Side-chain substitutions in a minibinder against a bacterial DapH/DapD/GlmU-related protein

The target, a DapH/DapD/GlmU-related protein or one domain of it: KEVFIKRPFWAHVHISVMSSVSIGDNVLMASHIYIADNSHGFYGGGAQSSPDIPPIKRDYKIAPISIGNNVWIGEGVVIMPGVIIGDGSVIGANSTVTKSIPPNSIAVGQPAKVIKLFDRESQQWIMN

The starting design, a 78-residue minibinder: MSSKYLVIESLEIQPDDGGKTLTVKAVFEVVDDDDDDDDEEGSVEITVNDPNGKVDLKKVIQLILKVMRNFLQSLQQQ

Predicted structure:
């Protein structure tokens, strides 16, 4: 929550684990990052949680998270259960990552969407 | 070799008295041997909810160390 002013770079990372979170090498993380491999309830797909049940009593959705190598995660990013972030990708500040991000991609937004892909032939980040 | 290294400033472990959750919080900094006290700080907090004893605490500690090492590596590349 601290506003970045007169200090050297300050990293605050909160990781909530019920199963597994893995993070690769050369991952640059800014401040106020939340990574959770779990959440309360199911709200898509097959059997789903009833809104009449208090959230704390709903079944946990648990799905491992993995973050690859050479990833840059911007300030204020939230990473949700089951997300795989491929090598070389960039997650823009204040993004909420609800779906996996392919390698060599730039994703931004709430929910995060891929806006650029790295093109090996031209060596440029190309609009998606 | 770089003159930068990690210093763990604090490590707090907070078990829930009910026994099913554990919060591990590390505050750390990267110190430059060749410089003044201009340090860069970070913190990592891992909350473990493991009612069935399936989360490997050794892996939780390794995750904390990985975050710290990545922070150090990013500063050494400057």
């Amino acid at each position: 929550k601290e506003v970045f002013i007169k200090r050297p770079f300050w990293a605050h990372v909160h990781i909530s684990v019920m199963s597994s979170v893995s993070i690769g090498d050369n991952v640059l993380m800014a401040s106020h990052i939340y990574i959770a491999d779990n959440s309360h309830g199911f709200y898509g797909g097959g059997a789903q949680s009833s809104p009449d049940i208090p959230p704390i009593k709903r079944d946990y959705k648990i799905a491992p998270i993995s973050i690859g190598n050479n990833v840059w995660i911007g300030e204020g990013v939230v990473i949700m259960p089951g997300v795989i972030i491929g090598d070389g990708s960039v997650i823009g500040a204040n993004s909420t990552v609800t779906k996996s991000i392919p390698p060599n991609s730039i994703a931004v937004g709430q929910p995060a969407k891929v806006i650029k892909l790295f093109d090996r032939e031209s060596q440029q980040w190309i609009m998606n | 070799m770089s003159s930068k290294y990690l210093v763990i400033e604090s490590l707090e472990i907070q078990p829930d008295d009910g026994g099913k959750t554990l919060t591990v919080k590390a505050v750390f900094e990267v110190v430059d041997d060749d410089d003044d006290d201009d340090d860069e700080e970070g913190s990592v907090e891992i909350t473990v909810n493991d009612p069935n004893g399936k989360v490997d605490l050794k892996k939780v500690i390794q995750l904390i160390l990985k975050v710290m090492r990545n922070f150090l590596q990013s500063l050494q590349q400057q």

The site centred on a target strand running from Trp10 to Val17. The binder's third strand paired with it through backbone hydrogen bonds, while the binder's helix lay against target Phe9, Ile15, Ile23 and the Gly24–Asn26 loop. All structures and binding effects described here were computed, and none was measured. Each variant was made from the running best, initially the starting design, and compared with it.

(1) The Asn70→Tyr variant was predicted to bind the target far worse. From the binder's helix, Asn70 had hydrogen-bonded to the backbone of target Gly24, Asn26 and Val27. With tyrosine, no reliable binding arrangement emerged. A bulky ring presumably could not replace a small amide fitted against exposed backbone.

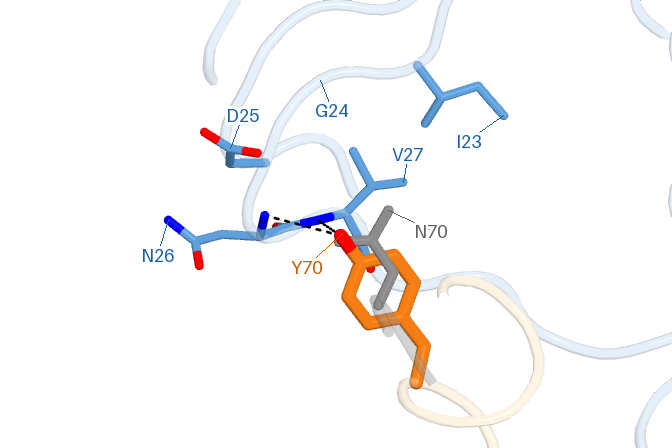
Asn70→Tyr beside target Ile23 to Val27, with the old side chain gray, the new one orange and target residues blue. Dashes in these pictures mark polar contacts in a single prediction; the discussion ignores those that don't recur across predictions.

(2) Applied to this binder, Gln73→Lys was predicted to be neutral for binding. Gln73, on the helix, had only grazed target Asn26, whereas lysine hydrogen-bonded to it. Elsewhere, binder Ser43 lost its hydrogen bond to target His12, which may have offset the gain. The starting design remained the running best.

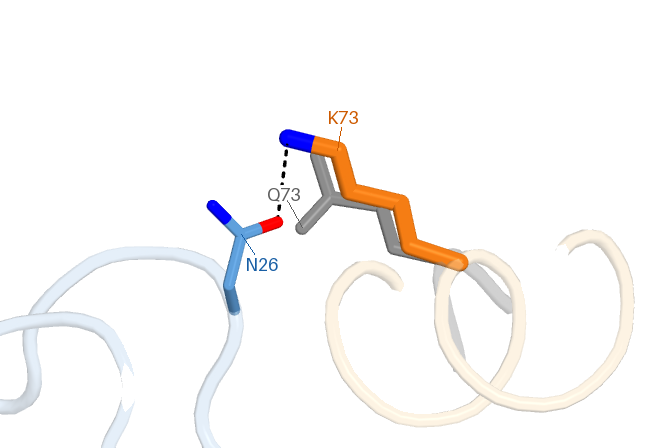
Gln73→Lys beside target Asn26.

(3) The sequence containing Asn70→Gln bound more loosely in the model and was set aside. Glutamine lay against target Val27 but made none of asparagine's hydrogen bonds to the backbone. The same amide, one methylene farther out, apparently no longer matched the loop.

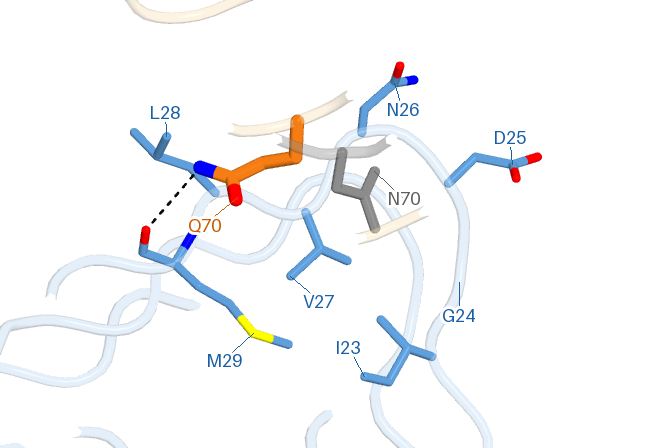
Asn70→Gln with target Ile23 to Met29.

(4) The Glu45→Asp + Lys66→Arg variant was expected to bind worse and was not kept. Asp45 preserved the strand pairing and added a hydrogen bond to target His14. On the helix, Arg66 retained the salt bridge to target Asp25 and bonded to the backbone of target Ile23. However, binder Glu41 lost its salt bridge to target Arg7, binder Thr47 its bond to His14, and binder Leu63 its packing on target Val21. Neither substitution could be blamed individually.

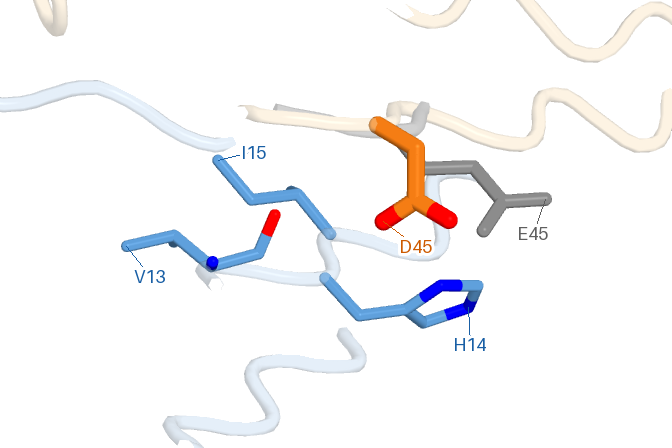
Glu45→Asp with target Val13, His14 and Ile15.

(5) Glu41→Gly + Phe71→Leu was predicted to be beneficial, and the variant became the running best. At the start of the pairing strand, glycine gave up glutamate's salt bridge to target Arg7 and its packing on target Trp10, but kept the backbone bond to target Ala11. On the helix, leucine still met target Phe9 but no longer Ala11. Smaller residues may have eased the fit, although the contacts neither explained the gain nor assigned it to either substitution.

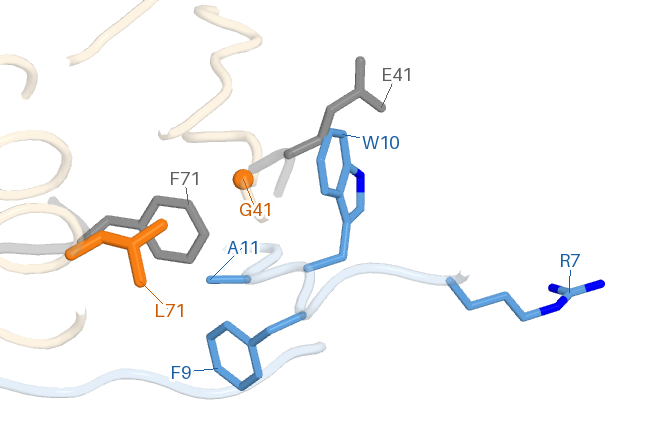
Glu41→Gly + Phe71→Leu with target Arg7, Phe9, Trp10 and Ala11.

(6) The sequence containing Ile46→Val was computed to bind more tightly and was carried forward. Isoleucine, in the pairing strand, had only brushed target Ile15 and Val17, whereas valine packed against Ile15, and binder Lys66 gained contact with target Gly24. The shorter side chain perhaps let the surfaces settle together, outweighing the loss of hydrogen bonds from binder Thr47 and Asn49 to target His14 and Tyr60, respectively.

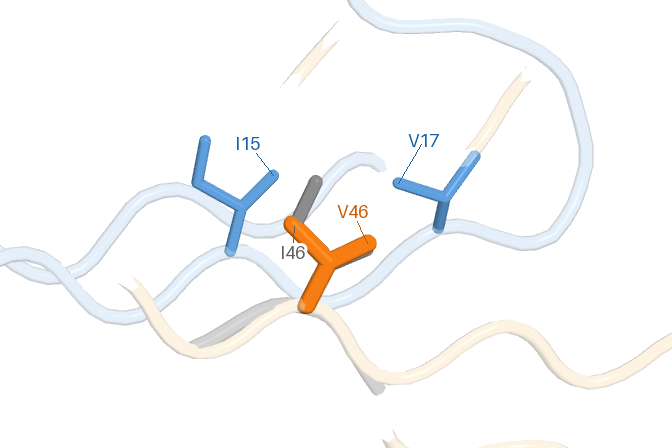
Ile46→Val with target Ile15 and Val17.

(7) The Glu45→Gln + Leu63→Pro variant was predicted to bind about equally, leaving the running best unchanged. Gln45 kept the pairing and added a hydrogen bond to target His14. Proline, which tends to strain helices, largely lost leucine's packing on target Ile15 and Ile23. Meanwhile binder Val48 met target Val17, and binder Lys59 bonded to the backbone of target Ser19. Gains and losses may have cancelled.

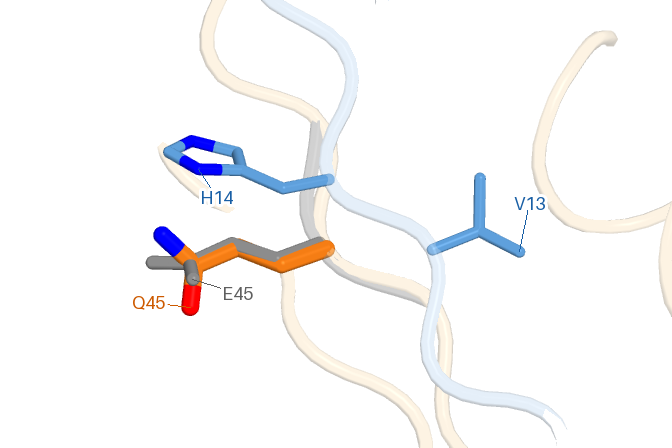
Glu45→Gln with target Val13 and His14.

(8) Applied alone, Glu45→Asn was predicted to be detrimental and was dropped. Like glutamate, asparagine paired with target Val13 and Ile15 and rested on His14, so the contacts offered no explanation. Both variants with a shorter residue here had fared worse, which hinted that length mattered, although aspartate had not been tested alone.

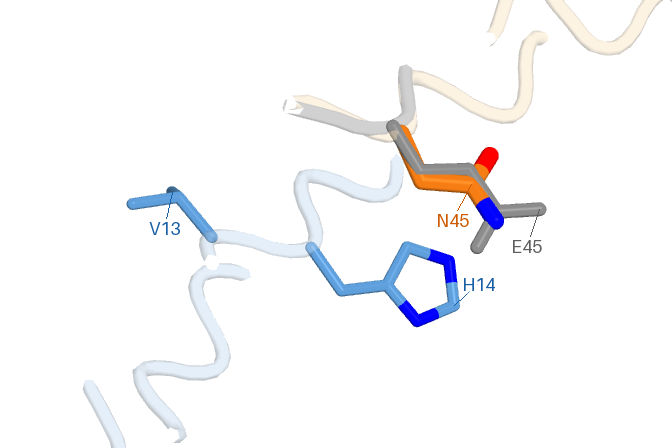
Glu45→Asn with target Val13 and His14.

(9) The sequence containing Asp39→Phe bound with essentially unchanged tightness in the model and was not adopted. In the loop before the pairing strand, aspartate had rested on target Pro8. Phenylalanine only skimmed Pro8 and Phe9, apparently finding nowhere to bury its ring.

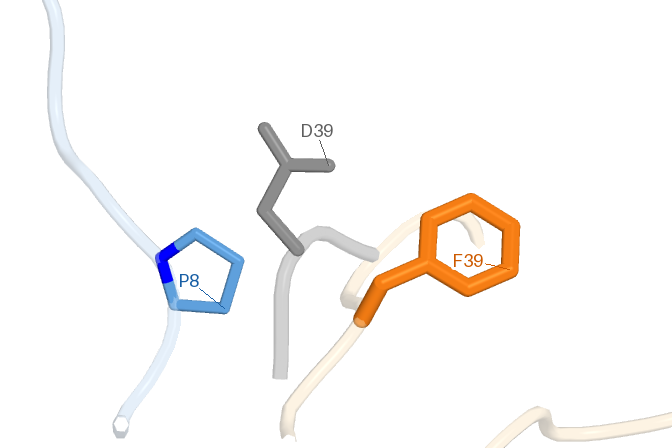
Asp39→Phe beside target Pro8.

(10) The Asp38→Trp + Asp39→Trp variant was expected to bind worse and was discarded. Position 38, previously without a lasting contact, now lay against target Lys6, while position 39 shifted from target Pro8 to Arg7. Exposed, flexible basic residues probably offered the indole rings little shelter, and the loop had lost negative charge that may have complemented them.

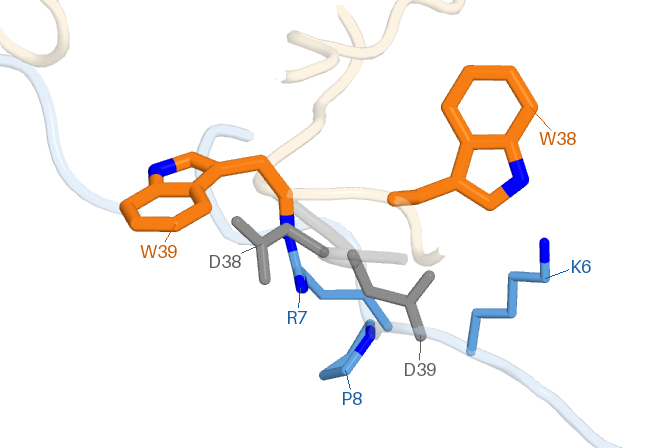
Asp38→Trp + Asp39→Trp with target Lys6, Arg7 and Pro8.

(11) Val48→Met was predicted to be beneficial and joined the running best. Valine, late in the pairing strand, had scarcely reached target Val17, whereas methionine packed against it. The longer, flexible nonpolar side chain plausibly closed a gap.

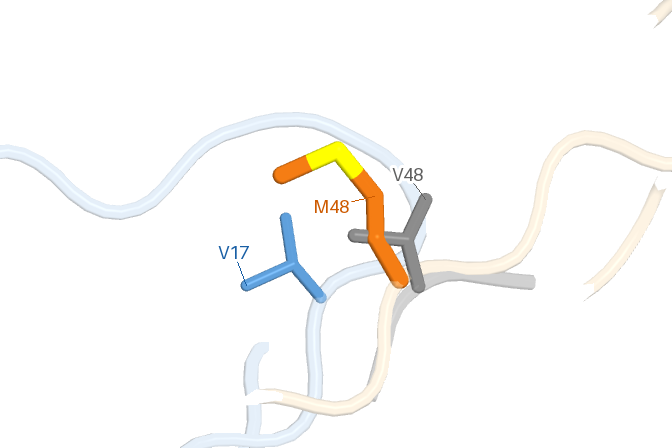
Val48→Met beside target Val17.

(12) The sequence containing Gly41→Ser was computed to bind more loosely, so glycine stayed. In the running best, Gly41 made backbone hydrogen bonds with target Phe9 and Ala11. Serine lost these and only grazed Pro8 to Ala11, while binder Met48 lost its contact with target Val17. The pairing appeared to have frayed in this variant.

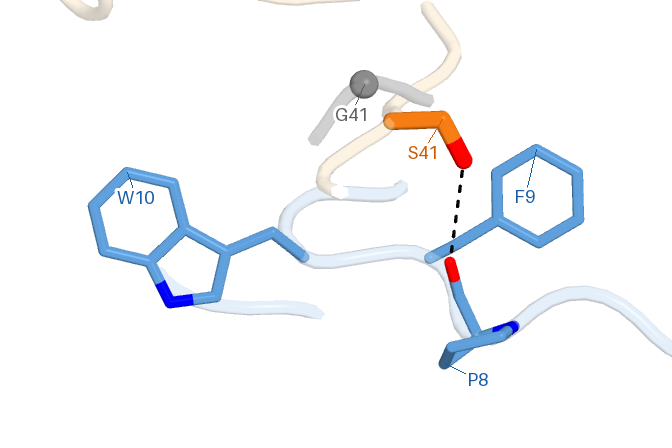
Gly41→Ser with target Pro8, Phe9 and Trp10.

(13) The Val67→Ile variant was predicted to bind about equally and was not retained. From the helix, valine had lightly touched target Val13, Ile15, Ile23 and Met29. Isoleucine packed on Ile23, but binder Met48 parted from target Val17, suggesting an exchange of one nonpolar contact for another.

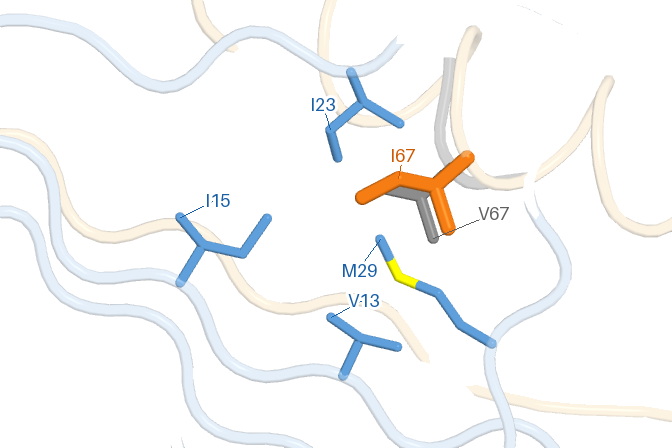
Val67→Ile with target Val13, Ile15, Ile23 and Met29.

(14) Applied to the running best, Ser43→Tyr was predicted to be neutral, and serine remained. Tyrosine preserved the backbone pairing with target Ala11 and Val13 and added packing on target His12. This strand position evidently had room for a ring but gained little from it.

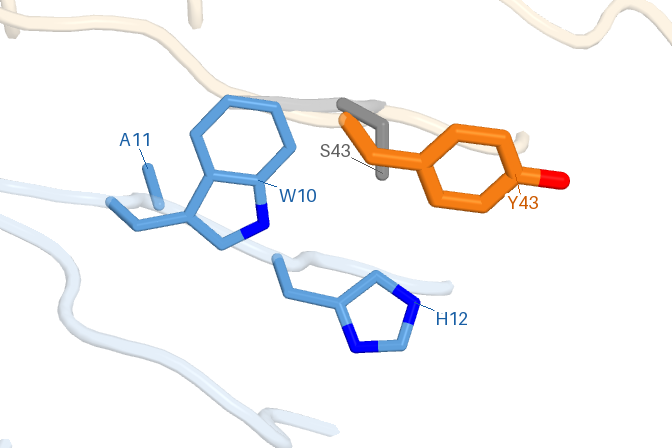
Ser43→Tyr with target Trp10, Ala11 and His12.

(15) The sequence containing Glu40→Met + Gly41→Ser + Asn49→Ile bound about as tightly in the model and was not carried forward. In the loop, Met40 kept glutamate's contact with target Phe9 but not with Pro8. At the strand's far end, Ile49 paired with target Val17 and lay on Met18, as asparagine had. Binder Ser43 regained its bond to target His12. Ser41 this time retained the backbone bonds to Phe9 and Ala11, suggesting that the pairing mattered more than glycine itself.

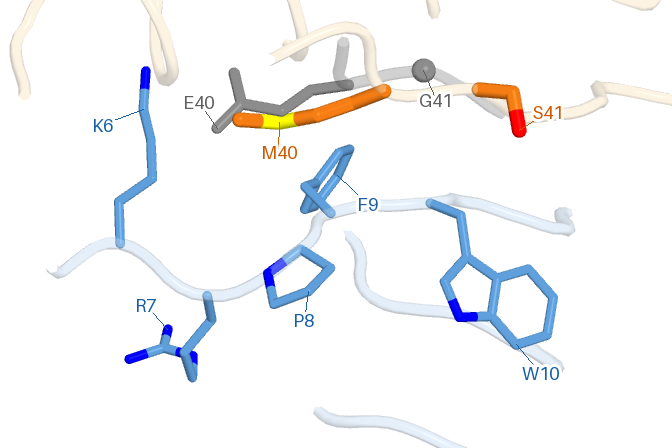
Glu40→Met and Gly41→Ser with target Lys6 to Trp10.

(16) The Ser43→Asp + Thr47→Val + Gln73→Lys variant was predicted to bind better and became the running best. Asp43 kept the pairing, packed on target His12 and hydrogen-bonded to both Trp10 and His12, whose ring NH groups suit a carboxylate. Val47 paired with target Ile15 and Val17 as threonine had, and Lys73 again bonded to target Asn26. Binder Glu29 gained packing on Trp10 and binder Glu45 a bond to target His14, although binder Met48 lost its packing on Val17. Lys73 alone had been neutral in an earlier background, but no substitution could be credited separately.

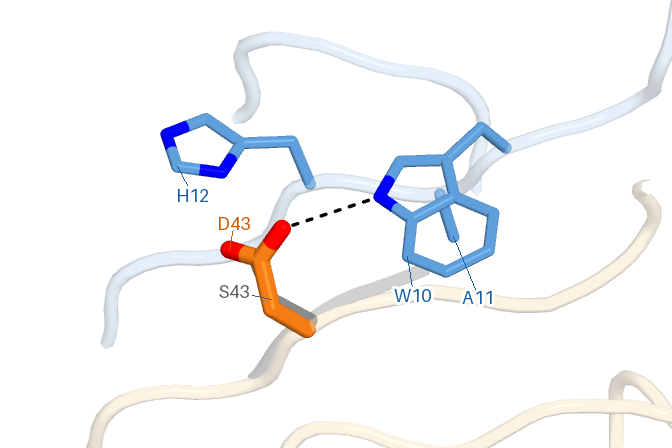
Ser43→Asp with target Trp10, Ala11 and His12.

The best design overall was that of variant 16, which carried Glu41→Gly + Ser43→Asp + Ile46→Val + Thr47→Val + Val48→Met + Phe71→Leu + Gln73→Lys. It was predicted to bind far better than the starting design, with a confidently modelled interface.

Its sequence was: MSSKYLVIESLEIQPDDGGKTLTVKAVFEVVDDDDDDDDEGGDVEVVMNDPNGKVDLKKVIQLILKVMRNLLKSLQQQ

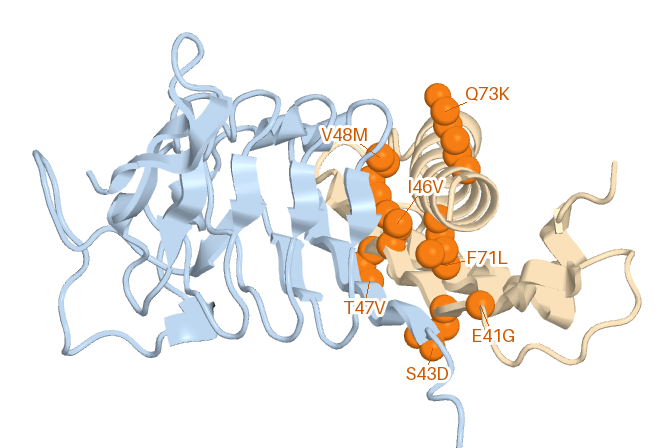
The whole final complex, with the target pale blue, the binder pale orange and side chains that differ from the start shown as orange spheres.

The predictions favored, as the foundation of the interface, continuous backbone pairing of binder positions 41, 43, 45, 47 and 49 with target Phe9 to Val17. Glycine suited position 41, where serine was tolerated only in a variant that kept the pairing. The best design presented Asp43 and Glu45 to the polar ring groups of target Trp10, His12 and His14. Nonpolar residues needed the appropriate size: valine at binder position 46, against target Ile15, and methionine at 48, near target Val17, although that contact did not persist.

On the helix, the predictions most clearly favored Asn70, whose short amide bonded to the backbone of the target's Gly24–Asn26 loop. Around it, the best design held Lys66 against target Asp25, Lys73 against Asn26, Leu63 against Ile15 and Ile23, and Leu71 against Phe9. The changes to avoid were larger residues at binder position 70, shorter ones at 45, and paired tryptophans at 38 and 39. Aromatic rings at 39 or 43 alone brought no predicted benefit.